# Mutating a minibinder against a KTSC domain-containing protein

Target, a KTSC domain-containing protein from Alphaproteobacteria: MEARIDTKEKWRNTMDRYPVTSSNLAEVGYDPELETLEVQFKSGGVYQYFNVTAVMYERLMSADSLGRYFNKEIKGHYPEAKL

Starting 94-residue minibinder: QLKKKGPEYIPIEDKNGNKFEIEIELEIEDDKIKRIDVDADPKVKEAAEEAVEKSEDEFVKAFLKAGIKSEKKAKRNAKELVKILKTLIRNIKQ

This is the structural model for those sequences.
């Protein structure tokens, strides 16, 4: 998990996302420089969540249920934008 | 209490004197920014980022006018908004 953080050299219009196992999330990406979490939902929408620290991102990716953790700790707790 | 704010327009001018606007939509709940949307011409991204940076004081005034309870909270929200808008403007696709 640490390797993705170390390999980011430049930001992009959208960040790289990777598939996750979840009932409601399809893909997740994170930009530690911008402190921005990007999520593609299985329903099709893509959203960014701002001011998400690297520690919070690691907690999300280490959670027993990524989808439940996201809904409980991130959704509604950080400013969001739909892309 | 949930508060919503409709579109705001920030005028910008590029190096050639062409005039454009940045459209910003916000949703605010419990004196915090909940959702942001920005629309701007991709050709003026750099000018739009600069215009957003220069608008921080106007954002403070707008937050107070929209009912944010304290100047301290309005200033915090304004700084946060500038940071978020710069990120979103950089993400705008042609």
């Amino acid at each position: 998990m640490e390797a993705r953080i170390d390999t980011k050299e430049k930001w992009r219009n959208t960040m790289d996302r990777y598939p996750v196992t979840s009932s409601n999330l399809a893909e997740v990406g994170y930009d530690p420089e911008l402190e921005t979490l990007e999520v593609q939902f299985k329903s099709g929408g893509v959203y960014q969540y701002f001011n998400v620290t690297a520690v919070m991102y690691e907690r999300l990716m280490s959670a027993d249920s990524l989808g439940r953790y996201f809904n409980k700790e991130i959704k509604g707790h950080y400013p969001e934008a739909k892309l | 209490q949930l508060k919503k704010k409709g579109p705001e327009y920030i005028p910008i001018e590029d190096k050639n004197g062409n005039k454009f606007e940045i459209e910003i939509e916000l949703e605010i709940e419990d004196d915090k920014i909940k959702r942001i949307d920005v629309d701007a011409d991709p050709k003026v991204k750099e000018a739009a980022e600069e215009a957003v940076e220069k608008s921080e004081d106007e954002f403070v005034k707008a937050f107070l006018k929209a009912g944010i309870k304290s100047e301290k909270k309005a200033k915090r929200n304004a700084k946060e908004l500038v940071k978020i808008l710069k990120t979103l403007i950089r993400n705008i696709k042609q």

In the starting model, binder strand 4 pairs with the backbone of target E80 through K34 and I36. Binder helix 2 lies across target F50, P79 and A81, with polar contacts to target E35, Q48 and N51. Both chains have an E80, so that residue is always given with its chain.

All structures and binding effects here are computed predictions, and none comes from an experiment. Each variant is built on and compared with the template, meaning the best design so far.

## Variant 1: T87F

Binder T87, on helix 2, rests against target F50. Phenylalanine in its place gives a large predicted loss, and the model cannot place the binder reliably. The ring is probably too bulky for the space between helix and target.

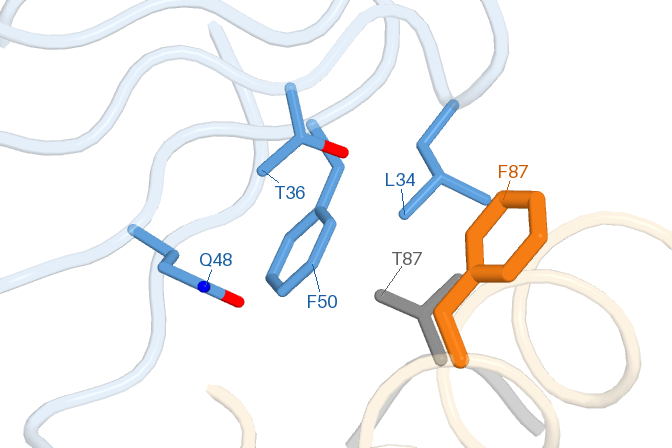
T87F laid onto the earlier pose, with the old side chain in gray, the new one in orange, and target L34, T36, Q48 and F50 in blue. Each close-up shows one of several predicted models, with close polar atoms joined by dashes; the text follows the consensus of the predictions, so the two can differ.

## Variant 2: I33V

On strand 4, binder I33 only grazes target P79. Trimming it to valine brings a predicted loss and leaves the pose uncertain. So faint a contact hardly explains the result, though the extra methyl group of isoleucine may help hold the strand in position.

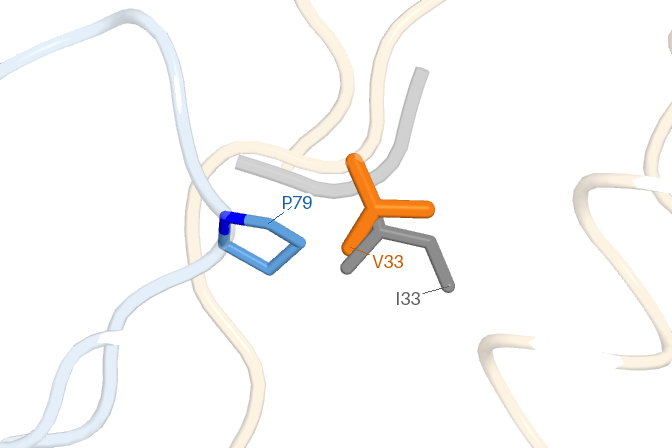
I33V beside target P79.

## Variant 3: R35L

Binder R35, also on strand 4, lies against target E80 and forms a salt bridge with it. With leucine, the predicted loss is large. No dependable pose emerges, plausibly because a shorter, nonpolar side chain cannot complement the acidic target residue.

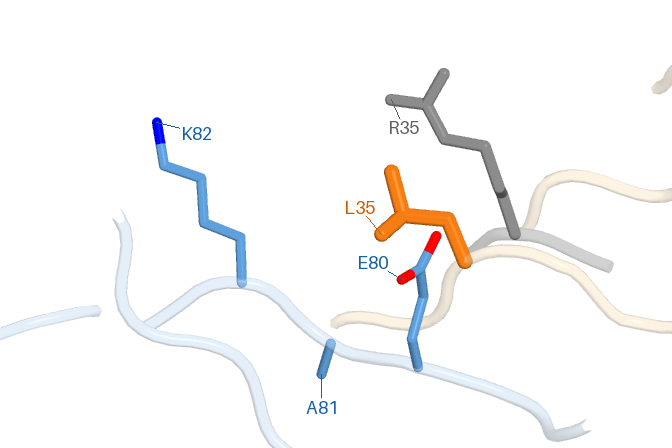
R35L with target E80, A81 and K82.

## Variant 4: I92L

Binder I92 sits in the loop after helix 2 and just brushes target N13. The mutation to leucine leaves the prediction essentially unchanged. L92 settles against target W11, but the new contact brings no clear advantage, suggesting that either hydrophobic isomer serves here. The starting design remains the template.

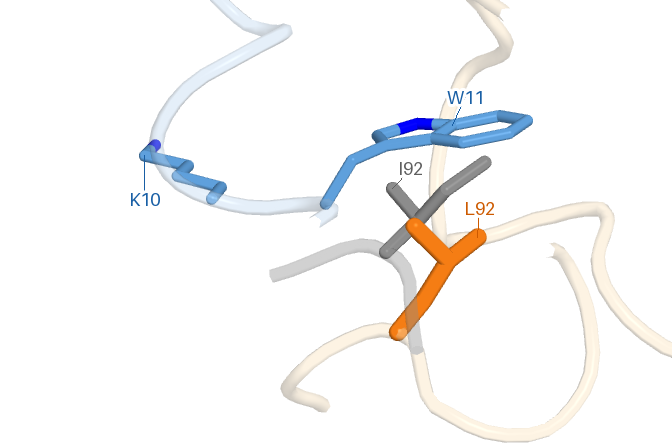
I92L with target K10 and W11, the old binder laid onto the new pose.

## Variant 5: N91Q

At the end of helix 2, binder N91 touches target N13 and hydrogen-bonds to target Q48. Lengthening it to glutamine yields a large predicted gain.

Q91 keeps the bond to Q48, lies against and hydrogen-bonds to target R12, and pairs backbone to backbone with target N13. Binder T87 also picks up a contact with target L34. The extra methylene probably lets the residue engage the target loop while its amide still reaches Q48 on the strand. N91Q is carried forward in the new template.

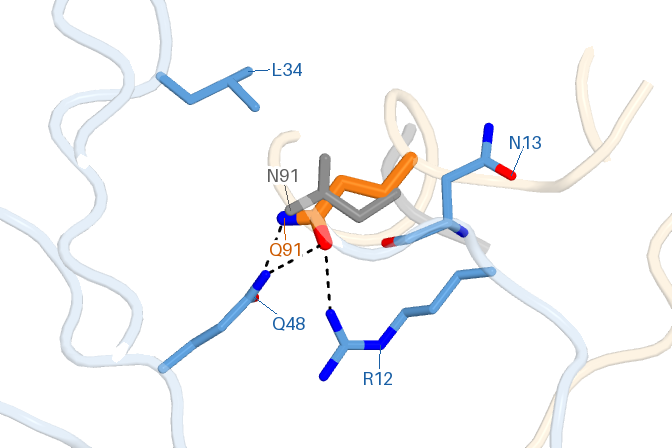
N91Q with target R12, N13, L34 and Q48, the old binder laid onto the new pose.

## Variant 6: A40Q

Binder A40, in the loop after strand 4, contacts target W11 in the template. Glutamine here produces a predicted loss. Q40 finds no lasting partner, although binder K93 now touches target N13. A long, flexible polar side chain may be a poor fit for this loop beside the tryptophan.

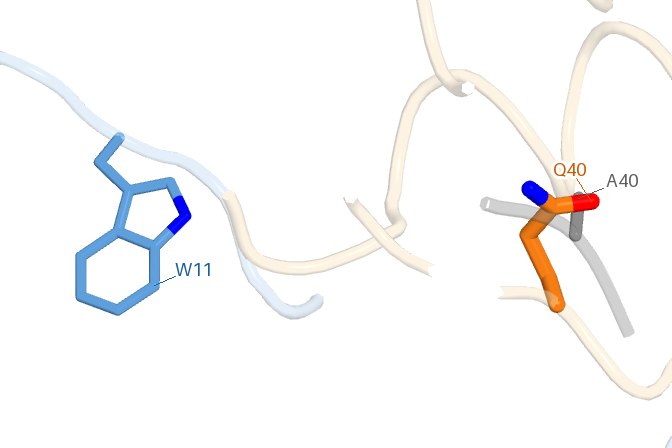
A40Q next to target W11.

## Variant 7: L88P

Binder L88, on helix 2, sits against target R12 and F50. Substituting proline causes a large predicted loss, with no trustworthy placement of the binder. Proline lacks the backbone NH that a helix relies on, so it probably distorts helix 2 while also removing leucine's hydrophobic reach.

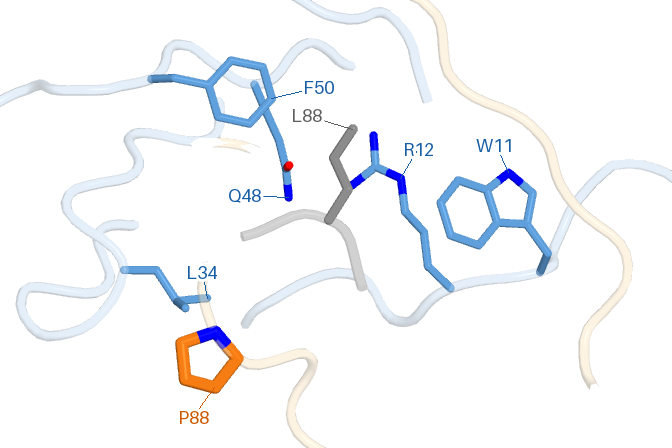
L88P laid onto the earlier pose, with target W11, R12, L34, Q48 and F50.

## Variant 8: A40E

This mutation puts glutamate in place of binder A40, the loop residue touching target W11. The result is a predicted loss.

E40 forms a salt bridge with target R12 and binder K93 meets target N13, but binder I92 comes away from target W11. The new charge pair may draw the target loop into a less favorable arrangement, so an added salt bridge need not improve the interface as a whole.

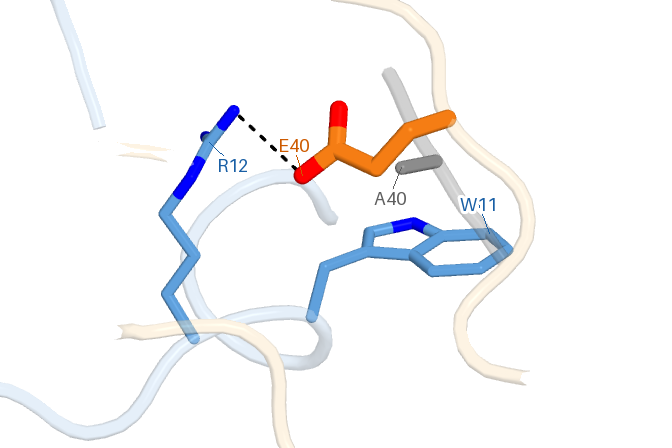
A40E with target W11 and R12.

## Variant 9: E80Y

Binder E80, on helix 2, hydrogen-bonds to target N51. A large predicted loss follows its replacement by tyrosine. Y80 makes only glancing contact with N51, and the hydrogen bond is gone. The rigid ring probably cannot put its hydroxyl where the carboxylate sits in the template.

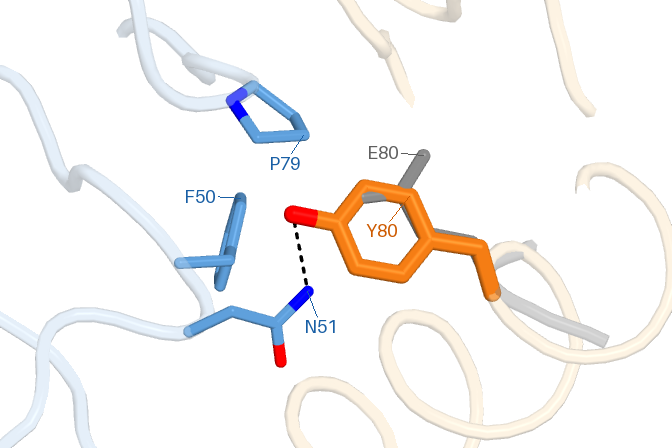
Binder E80Y with target F50, N51 and P79.

## Variant 10: E80A

Alanine now replaces binder E80, the hydrogen-bond partner of target N51. This gives a predicted loss, though a smaller one than tyrosine. A80 makes no consistent contact with the target. Together the two variants suggest that the hydrogen bond matters and that misplaced bulk adds a further cost.

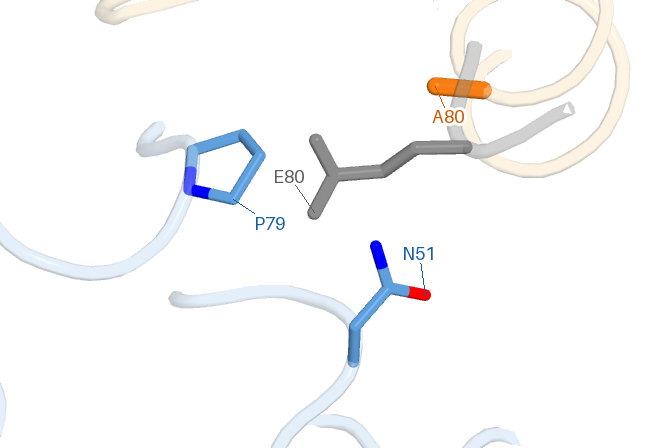
Binder E80A with target N51 and P79.

## Variant 11: L88R

Binder L88, which leans on target R12 and F50, becomes arginine. The variant shows a large predicted loss.

R88 lies against target W11, F50 and A81, and hydrogen-bonds to target Q48 and the backbone of target K82. These contacts probably fail to repay the cost of taking a charged group out of water and into a largely hydrophobic patch.

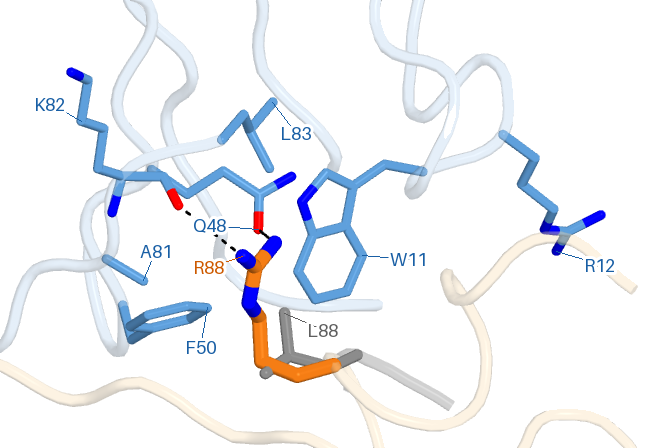
L88R among target W11, R12, Q48, F50, A81, K82 and L83.

## Variant 12: E80N

Here binder E80, bonded to target N51, is exchanged for the shorter, neutral asparagine. The predicted outcome is about level with the template, which is kept.

N80 preserves the hydrogen bond to N51, while binder K83 loses its own bond to that residue. Set beside tyrosine and alanine, this suggests that binder position 80 needs a well-placed hydrogen-bonding group more than a negative charge.

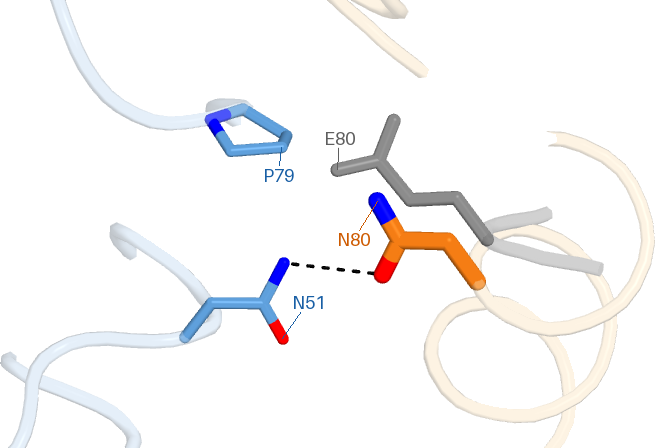
Binder E80N with target N51 and P79.

## Variant 13: L88Y

Tyrosine takes the place of binder L88 where helix 2 meets target R12 and F50. The predicted loss is large.

Y88 contacts target W11 instead, and binder K93 loses touch with target R12. The broad ring and polar tip may not fit where leucine does. Proline, arginine and tyrosine all point toward a need for a helix-compatible aliphatic side chain of about leucine's size.

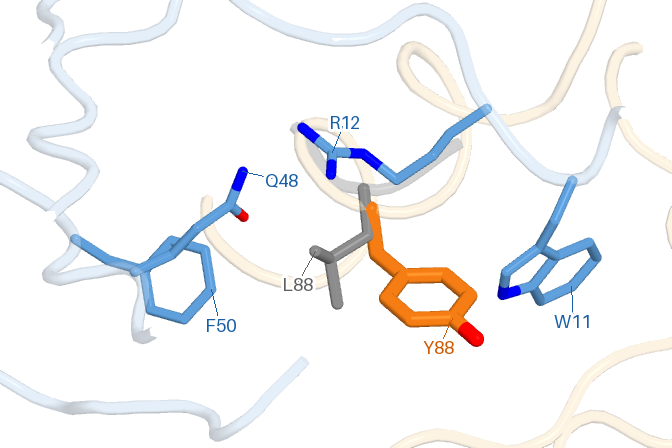
L88Y with target W11, R12, Q48 and F50.

## Variant 14: A40V

Binder A40, in contact with target W11, is enlarged to valine. The mutation brings a predicted gain.

V40 has no persistent target contact, but neighboring binder D39 now rests against target K10. The benefit may be indirect, with the compact, β-branched valine steadying the end of strand 4 in a way that flexible glutamine and glutamate do not. A40V joins N91Q in the template.

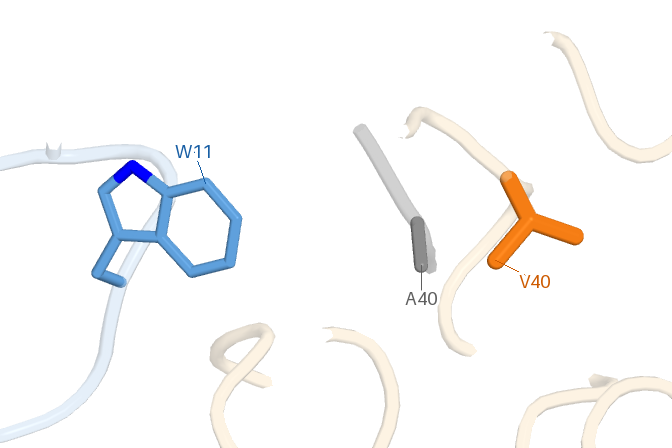
A40V next to target W11.

## Variant 15: I84M

On helix 2, binder I84 nestles against target F50 and P79. Changing it to methionine leads to a large predicted loss.

M84 touches the same residues, but contacts shift elsewhere. Binder D37 moves its salt bridge from target K10 to K8, and binder V38 moves its backbone hydrogen bond from target K10 to R12. Binder D39 leaves target K10, while binder L88 gains a backbone hydrogen bond with target R12. The local contacts do not explain the loss, though the longer, unbranched side chain may seat the helix differently.

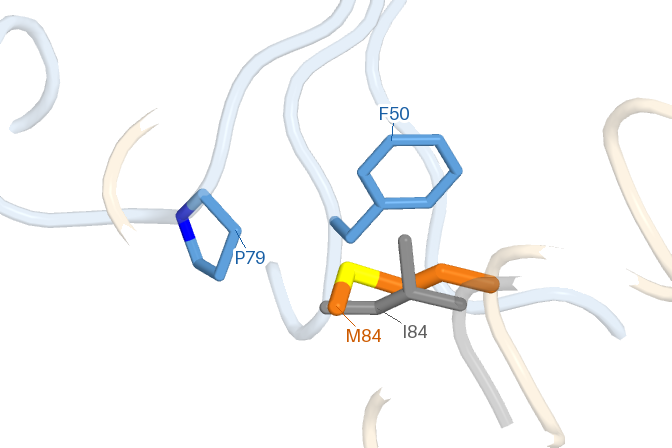
I84M with target F50 and P79.

## Variant 16: K83E

Binder K83, on helix 2, forms a salt bridge with target E35 and a hydrogen bond with target N51. Reversing its charge with glutamate results in a predicted loss.

E83 holds no stable target contact, and binder D39 slips off target K10. Repulsion from target E35 in place of attraction is the likeliest cause, since the bond from K83 to N51 also disappears in E80N without evident cost.

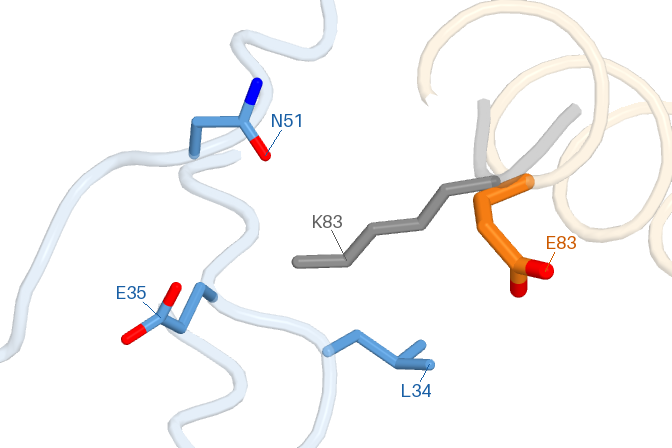
K83E with target L34, E35 and N51.

## The resulting design

The best design overall is variant 14, which carries N91Q and A40V. It shows a large predicted gain over the start, and its interface is modelled with confidence.

Final sequence: QLKKKGPEYIPIEDKNGNKFEIEIELEIEDDKIKRIDVDVDPKVKEAAEEAVEKSEDEFVKAFLKAGIKSEKKAKRNAKELVKILKTLIRQIKQ

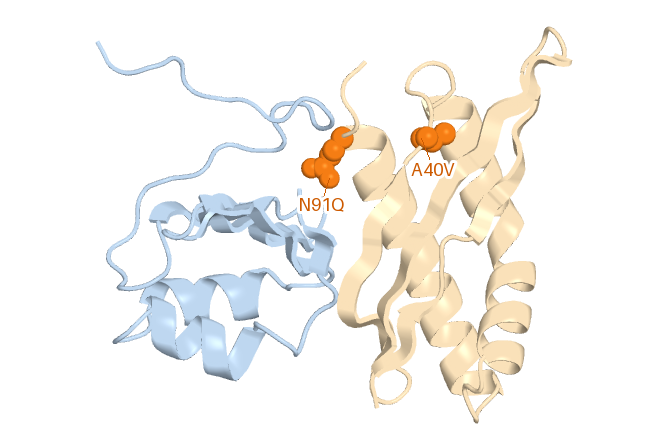
The whole final complex, with the target in pale blue, the binder in pale orange, and the side chains changed by N91Q and A40V as orange spheres.

## What this target wants from a binder

The predictions favor a helix that lays branched aliphatic side chains on the target's hydrophobic patch, with binder I84 on target F50 and P79, and binder L88 on target W11, F50 and A81. A small residue such as threonine suits binder position 87. They disfavor phenylalanine at 87, methionine at 84, and proline, arginine or tyrosine at 88.

Around that patch, the models prefer polar groups with suitable reach. Glutamine at binder position 91 gives the largest predicted gain, linking target Q48 with the loop around target R12. Binder position 80 does best with glutamate or asparagine facing target N51, and worse with alanine or tyrosine. At binder position 83, a positive charge opposite target E35 is favored over a negative one.

Along binder strand 4, the predictions favor keeping I33 and R35 beside the backbone pairing of K34 and I36 with target E80. Further along, binder D37, V38 and D39 engage target K10. The following position, 40, favors compact valine over long polar side chains, even one that adds a salt bridge.